User: The target is a 2OG-Fe dioxygenase from Bacillales.

Target sequence: MKVLHKRHLLEEKGYSRFHLAEEITDLDVDLYLKALEKEFENLPIDPYAVNKNRYRRYSRAIIMPWSKKIEWLPNYHLNGTPVCEYFQGRFNREYLEDYRAFAPLSDAVKANPLLHRIIQYDFEMTFWDDRELILPIHVGVHFVKMLAETDQDQSVASPDHIHQDGEPFTFVHLIARRNVAGGINTIATTECAGKRREEVDEQLIIEEFELKEPLESYGVCDKMVSHYVSAVKKGPDAVPGERSAILIDYTPLITCLN

Starting nanobody, numbered sequentially: QLQLVETGGGLVKPGGSLRLSCVVSGFTVSKLFLAWVRQAPGKELEWVSSISAKDDHAYYEDSVKGRFTISTDNAKNTLYLQMSSLKPEDTAVYYCARLYDFAYDDPNDPTHWGQGTQVTVSS

Folding the sequences together gives this model.
Amino acid sequence: MKVLHKRHLLEEKGYSRFHLAEEITDLDVDLYLKALEKEFENLPIDPYAVNKNRYRRYSRAIIMPWSKKIEWLPNYHLNGTPVCEYFQGRFNREYLEDYRAFAPLSDAVKANPLLHRIIQYDFEMTFWDDRELILPIHVGVHFVKMLAETDQDQSVASPDHIHQDGEPFTFVHLIARRNVAGGINTIATTECAGKRREEVDEQLIIEEFELKEPLESYGVCDKMVSHYVSAVKKGPDAVPGERSAILIDYTPLITCLN
Amino acid sequence: QLQLVETGGGLVKPGGSLRLSCVVSGFTVSKLFLAWVRQAPGKELEWVSSISAKDDHAYYEDSVKGRFTISTDNAKNTLYLQMSSLKPEDTAVYYCARLYDFAYDDPNDPTHWGQGTQVTVSS
Repeated sequence: MKVLHKRHLLEEKGYSRFHLAEEITDLDVDLYLKALEKEFENLPIDPYAVNKNRYRRYSRAIIMPWSKKIEWLPNYHLNGTPVCEYFQGRFNREYLEDYRAFAPLSDAVKANPLLHRIIQYDFEMTFWDDRELILPIHVGVHFVKMLAETDQDQSVASPDHIHQDGEPFTFVHLIARRNVAGGINTIATTECAGKRREEVDEQLIIEEFELKEPLESYGVCDKMVSHYVSAVKKGPDAVPGERSAILIDYTPLITCLN
Repeated sequence: QLQLVETGGGLVKPGGSLRLSCVVSGFTVSKLFLAWVRQAPGKELEWVSSISAKDDHAYYEDSVKGRFTISTDNAKNTLYLQMSSLKPEDTAVYYCARLYDFAYDDPNDPTHWGQGTQVTVSS
């Protein structure tokens, strides 16, 4: 029942905020969350990050709408190294290439019960044309760490402006936040896409908020809103600033049904 | 221009075997995400199997797992569905489809379908 209410908000407003710890009560969340947190300790550098202050893994899966069963897609091997390719093309114009290749999620993370439950929960918030549901739905899963080691460091999202991702639905789940200034989430009208946060009329900003607690989350319907995360900066403490999140996107395998 | 042409359907007795072929033209099969989808009389479309040719990995609906095998032949630019242990409930029109792969495809390209091939499993 709670997921249906959050789905209704997503359909009506184009975004929904929620706390997964309040939504997932049928497993040992703390145990499995600790396992997910450990994966973030070993994330490789995002080779596409401007300041090399972003760390990332990515893997692809499919979810069967009729059973909610999840199957991971295999990795591609580039010169013996496992990678997973991600394409955003016309929706992320910072790159000349049509796709980016990232290190895959570990097998332990792919088997993590909390991650599976999150993917299923997020999918239940999504809404589709019935014809899109006759086939599996593609799931993109990103582990992203933004790190600021000194007062002069900033870790920026990609893209570094207000945007739409191209995937019909995207969800963000905070995993860790330590000594962070910035990292502010903005939800805005779609006409703001392509503009820097400081360039837009404040009347076009729908909501701004910080994710503060583990598993504090939000989802967006890409065609209804635009979104942005401000740079992560080091806070006042003597330790690095870190914002670690899981991003999950959903894409149909059948397109252009009209 | 992408074209998908299914062949190999026909009448077969329960427990029998059949191989469906889908000849692909206009694109290289090794770069596609491809599926078999079927429609029984009076029923909705039902996913049967998919293959990511780039990743060389196959996926199956539970009711066909262990009985059906999806594969590609890059030299012939062809997708196959090898069906064995056929049951009356496998009776359907079988379609070959090129699926949208978010990693590589333009979302404004429509899903491409073949014309279908009839499989009838009957005594």

Model: All structures and binding outcomes here are computed predictions, not measurements.

User: The first candidate combines Tyr59Arg in CDR2 and Asp109Thr in CDR3. Tyr59 rests against target Ile62 and Leu73, and Asp109's backbone hydrogen-bonds to target Thr255. Is the predicted effect on affinity positive, negative or null?

Model: Strongly negative, with no reliable binding pose. Arginine's charge may suit that hydrophobic patch poorly, but either swap could be responsible.

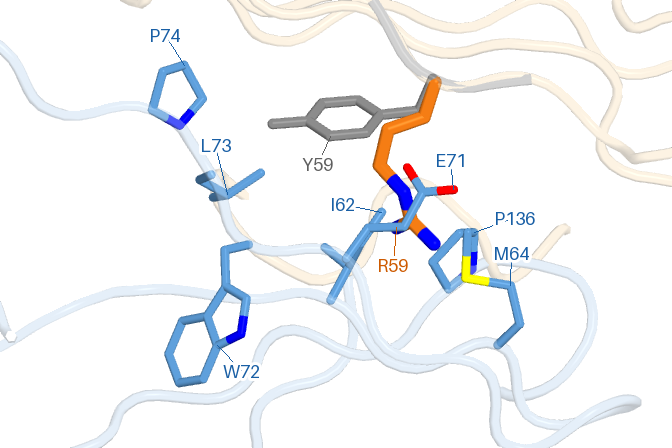
Tyr59Arg overlaid on the earlier pose, old side chain gray and new orange, with target Ile62 and Leu73 in blue. Dashes in these pictures mark polar contacts in a single prediction; a bond that most other predictions lack is treated as absent in the text.

User: In CDR2, Asp55 forms a salt bridge with target Arg60 and touches target Pro74. Is Asp55Ala predicted to bind better than the baseline?

Model: No, far worse, and its placement is uncertain. This baseline may depend on the salt bridge, which alanine cannot make.

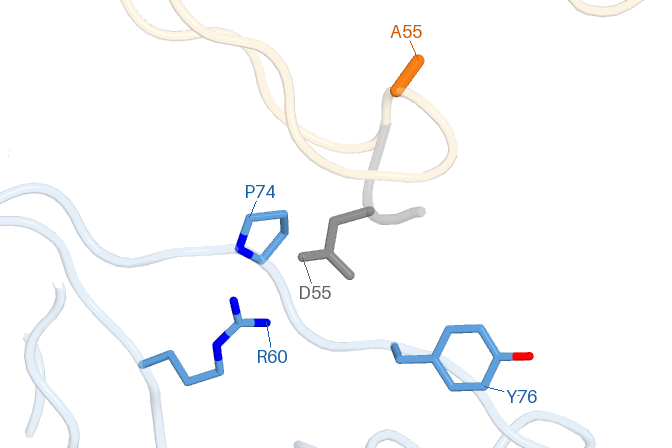
Asp55Ala on the earlier pose, with target Arg60 and Pro74.

User: CDR3's Asp106 has no steady target contact. True or false: Asp106Lys would outperform the baseline.

Model: False; it is predicted to underperform badly, with no clear pose. Direct contacts don't explain this, though reversing the charge might disturb the loop.

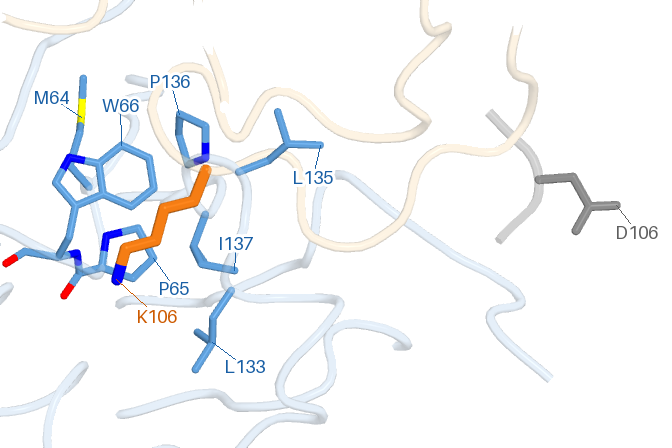
Asp106Lys on the earlier pose, with target Met64, Trp66 and Leu135.

User: Nearby, binder Asn108 grazes target Cys256. Might Asn108Leu bind more poorly?

Model: Yes, much poorer binding is expected, and no dependable pose emerges. Asparagine's polar amide may help shape CDR3.

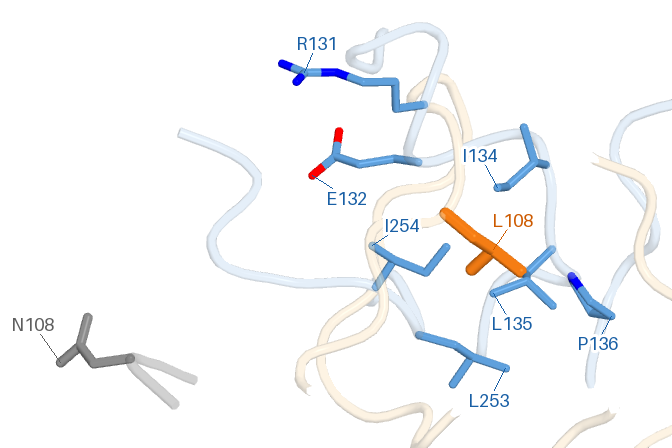
Asn108Leu on the earlier pose, with target Ile134 and Ile254.

User: Tyr100, in CDR3, lies against target Thr251, Leu253 and Thr255, sharing a backbone hydrogen bond with Leu253. Binder Asp106 has no lasting partner. Assess whether Tyr100Gln with Asp106Tyr damages binding.

Model: It does; predicted binding suffers severely, leaving the pose unresolved. Lost aromatic packing at 100 is plausible, but the swap at 106 could also account for it.

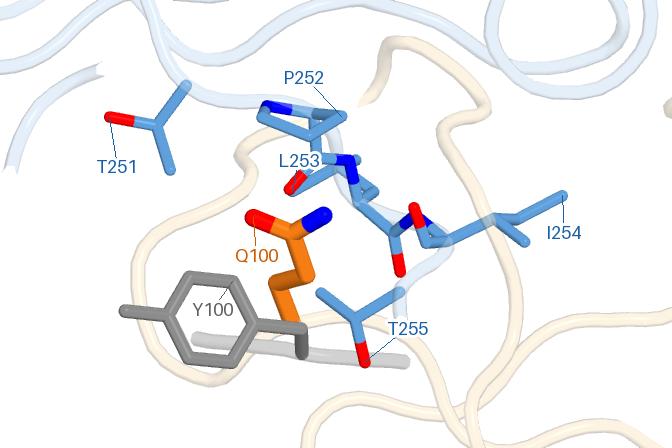
Tyr100Gln on the earlier pose, with target Thr251, Leu253 and Thr255.

User: Does Tyr100Gln, removing that same ring, make the binder stick better when paired with Pro107Leu? CDR3's Pro107 leans on target Arg90.

Model: No, modelled binding is far worse, without a trustworthy pose. Both candidates containing Gln100 fare badly, but neither isolates it.

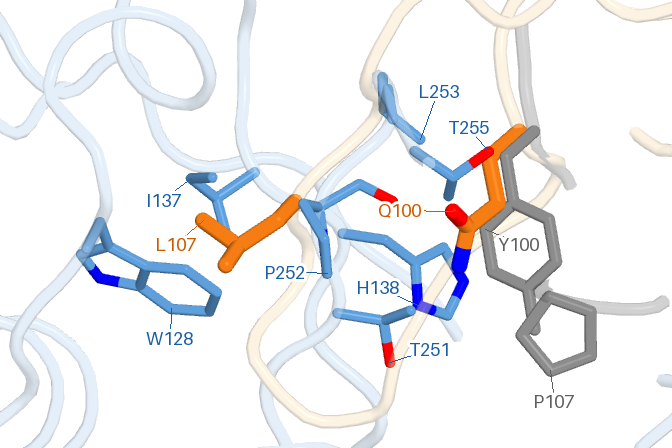
Tyr100Gln and Pro107Leu on the earlier pose, with target His138, Thr251 and Leu253.

User: Asn108Trp replaces the asparagine that brushes target Cys256. Is its effect positive, negative or null?

Model: Sharply negative in the prediction, with no settled pose. Leucine and tryptophan both do poorly, suggesting that this loop position disfavors hydrophobic bulk.

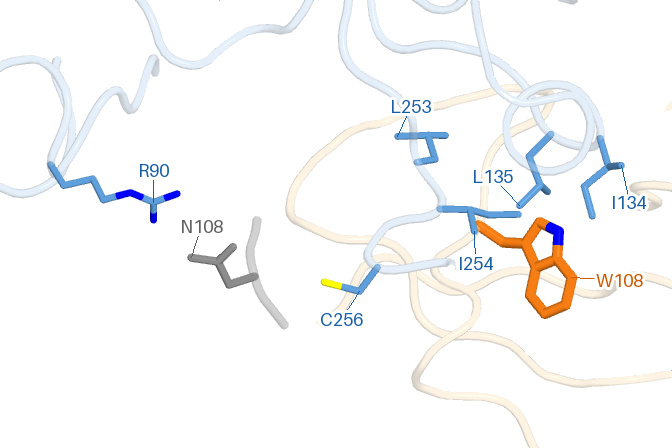
Asn108Trp on the earlier pose, with target Arg90, Ile254 and Cys256.

User: In CDR3, Phe102 contacts target Thr251, and Asp109's backbone bonds to target Thr255. Is Phe102Gln with Asp109Phe predicted to be the better binder?

Model: No, much worse, and its contacts are uncertain. Lost nonpolar packing at 102 or extra bulk at 109 could be the cause.

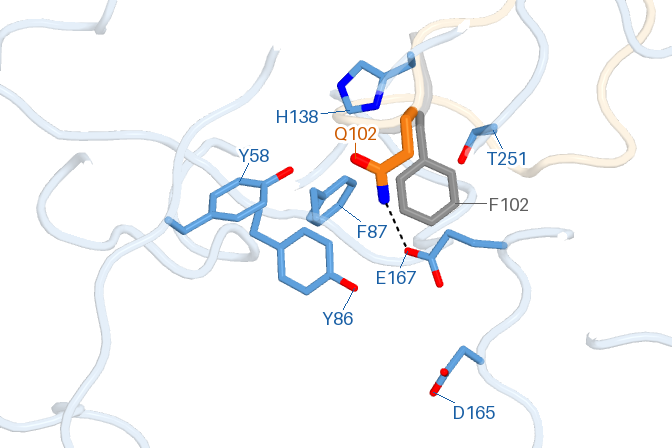
Phe102Gln with target Phe87, His138 and Thr251.

User: CDR3's Pro110 lightly touches target Thr255 and Cys256, while binder Thr111 hydrogen-bonds to that threonine's backbone. True or false: Pro110Leu with Thr111Ile would outperform the baseline.

Model: False; it is expected to underperform, and it lacks a convincing pose. The swaps remove proline's constraint and threonine's hydroxyl, either of which might matter.

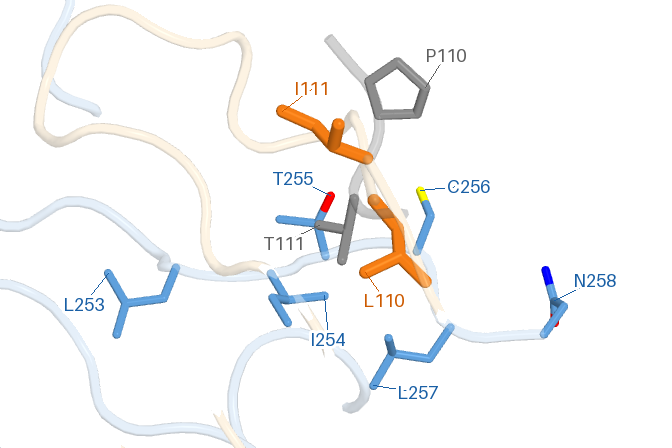
Pro110Leu and Thr111Ile with target Ile254, Thr255 and Cys256.

User: Might Pro110Leu alone, at that light contact with target Thr255 and Cys256, bind more poorly?

Model: Yes, poorer binding is expected, again without a clear pose. This swap is enough to hurt, perhaps by loosening the neighboring backbone.

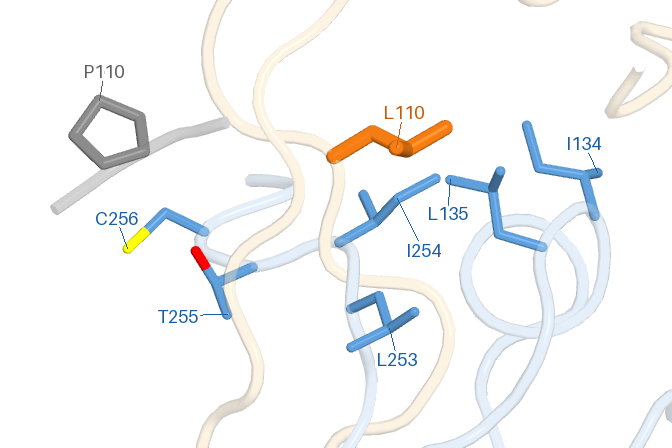
Pro110Leu on the earlier pose, with target Thr255 and Cys256.

User: Assess whether Pro107Asn, replacing the proline against target Arg90, damages binding.

Model: It does; computed binding falls steeply, and the binder cannot be placed reliably. Proline may supply both packing and a useful bend. The starting design remains the baseline.

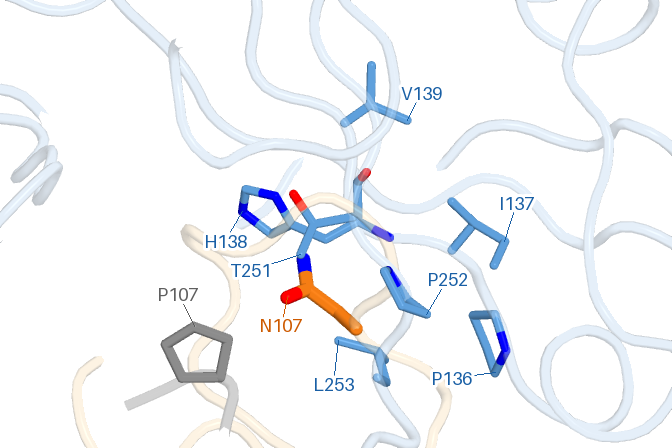
Pro107Asn on the earlier pose, with target His138, Thr251 and Leu253.

User: Does Phe102Pro, replacing the aromatic ring against target Thr251, make the binder stick better?

Model: Yes, predicted binding improves greatly, and this becomes the baseline. Pro102 keeps the contact with target Thr251 and adds target His138. Its compact ring may fit better while restricting the backbone, lowering the cost of ordering CDR3.

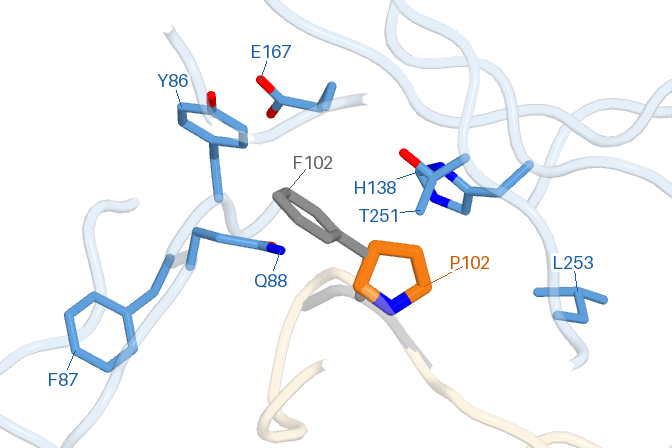
Phe102Pro with target Phe87, His138 and Thr251.

User: CDR2's Ser52 makes no consistent target contact. Is the effect of Ser52Ile positive, negative or null?

Model: Positive, as modelled, so it is carried forward. Ile52 reaches target Leu73 and Pro74, probably burying nonpolar surface that serine leaves exposed. Elsewhere, binder Lys54 gains contact with target Tyr76, binder Tyr59 hydrogen-bonds to target Trp72's backbone, and binder Lys65 loses its salt bridge to target Glu71.

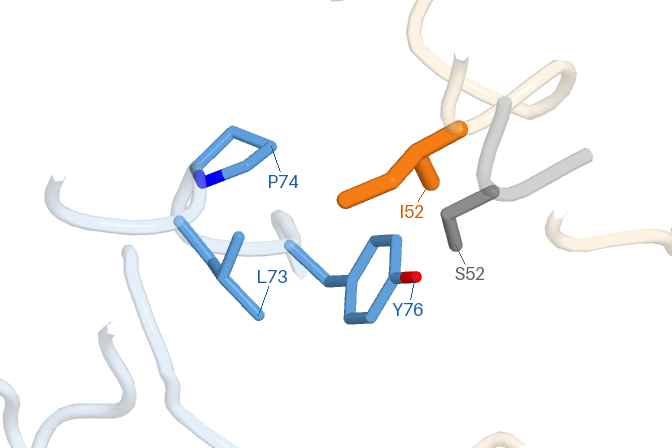
Ser52Ile with target Leu73, Pro74 and Tyr76.

User: In this baseline, binder Asp55 touches only target Pro74. Is Asp55Ala predicted to be the better binder here?

Model: No, comparable, so Asp55 stays. Alanine still meets target Pro74, although hydrogen bonds from binder Tyr59 to target Trp72 and from binder Thr111's backbone to target Thr255 disappear. The swap probably costs less than before because this baseline has no salt bridge at 55 to lose.

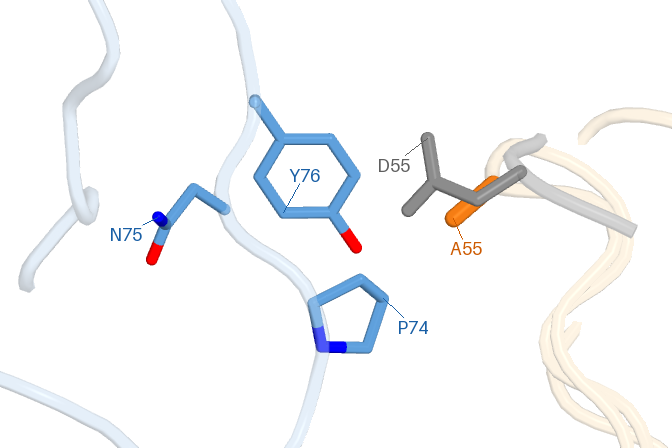
Asp55Ala with target Pro74, Asn75 and Tyr76.

User: In CDR3, Ala103 now sits against target Arg60, and Pro107 skims target Arg90 and Thr255. True or false: Ala103Phe with Pro107Asp would outperform the baseline.

Model: False; far weaker binding is predicted, with no credible pose. Phenylalanine may crowd the site, or losing proline may unsettle the loop; this pairing cannot separate the two.

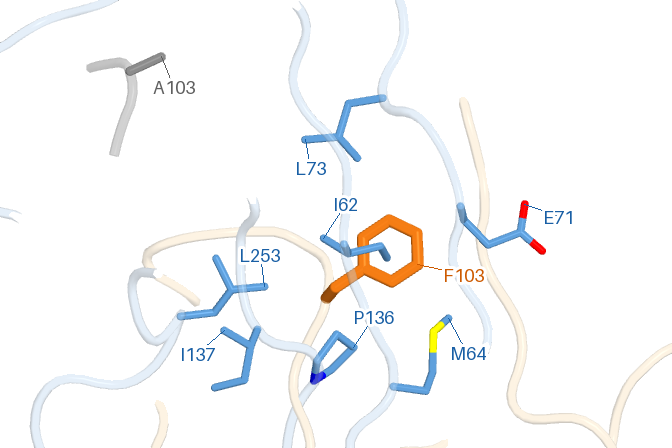
Ala103Phe on the earlier pose, with target Ile62, Leu73 and Pro136.

User: CDR1's Phe33 contacts target Leu253, and CDR2's Lys54 lies against target Tyr76. Might Phe33Trp with Lys54Arg bind more poorly?

Model: No; it is expected to bind better, and both swaps are kept. Trp33 spans target Ile62, Leu73, His138 and Leu253, while Arg54 has no steady partner. Binder Tyr59 lets go of target Trp72 and Leu73, and binder Thr111 loses its backbone bond to target Thr255. The broader indole ring plausibly outweighs those losses, though neither swap appears alone.

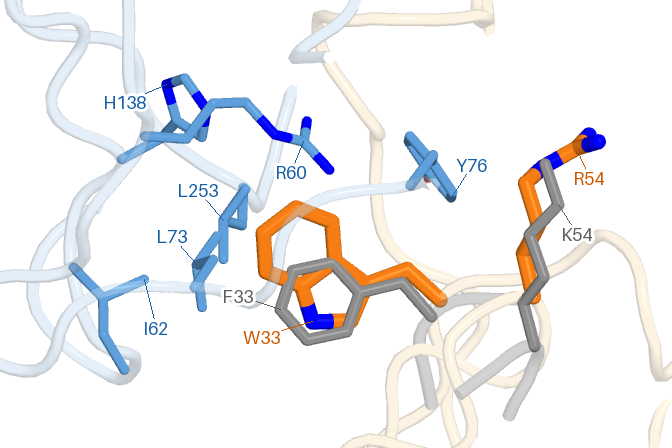
Phe33Trp and Lys54Arg with target Ile62, Leu73, Tyr76, His138 and Leu253.

User: Which candidate ranks highest overall?

Model: The one carrying Phe33Trp, Ser52Ile, Lys54Arg and Phe102Pro, which is predicted to bind far better than the start.

Its sequence: QLQLVETGGGLVKPGGSLRLSCVVSGFTVSKLWLAWVRQAPGKELEWVSSIIARDDHAYYEDSVKGRFTISTDNAKNTLYLQMSSLKPEDTAVYYCARLYDPAYDDPNDPTHWGQGTQVTVSS

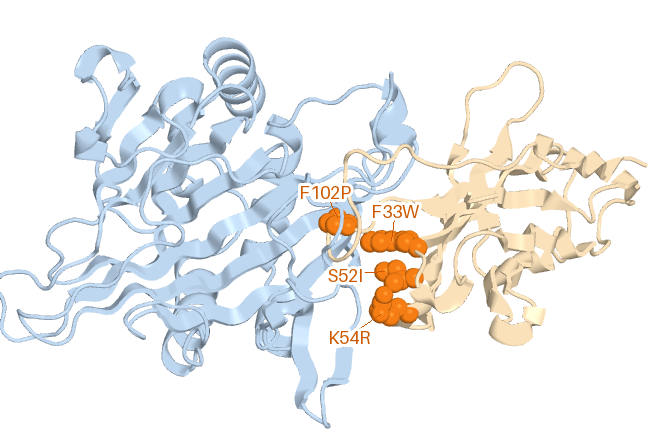
The whole final complex, target pale blue and binder pale orange, with side chains that differ from the start as orange spheres.

User: What does this target want from a binder?

Model: The predictions favor broad nonpolar coverage. That means compact proline at binder 102 against target His138 and Thr251, isoleucine at 52 against target Leu73, and probably tryptophan at 33. The framework contributes too: Leu45 meets target Ile134, Trp47 covers target Met64, Trp66, Leu135 and Pro136, and binder Trp113 meets target Ile254.

They also favor keeping CDR3 along target residues 251 to 255, with packing from binder Leu99 and Tyr100 and hydrogen bonds from Tyr100, Asp109 and Thr111. Around these, binder Asp101 and Asp62 pair with target Arg60 and Lys69 respectively, and binder Tyr104 hydrogen-bonds to target Glu85.

In the binder, they disfavor replacing Pro107 or Pro110, lysine at 106 and hydrophobic bulk at 108, even though these positions touch the target sparingly, if at all. Arg59, Gln100, Gln102, Phe103 and swaps at 109 are suspect, but appear only alongside other changes.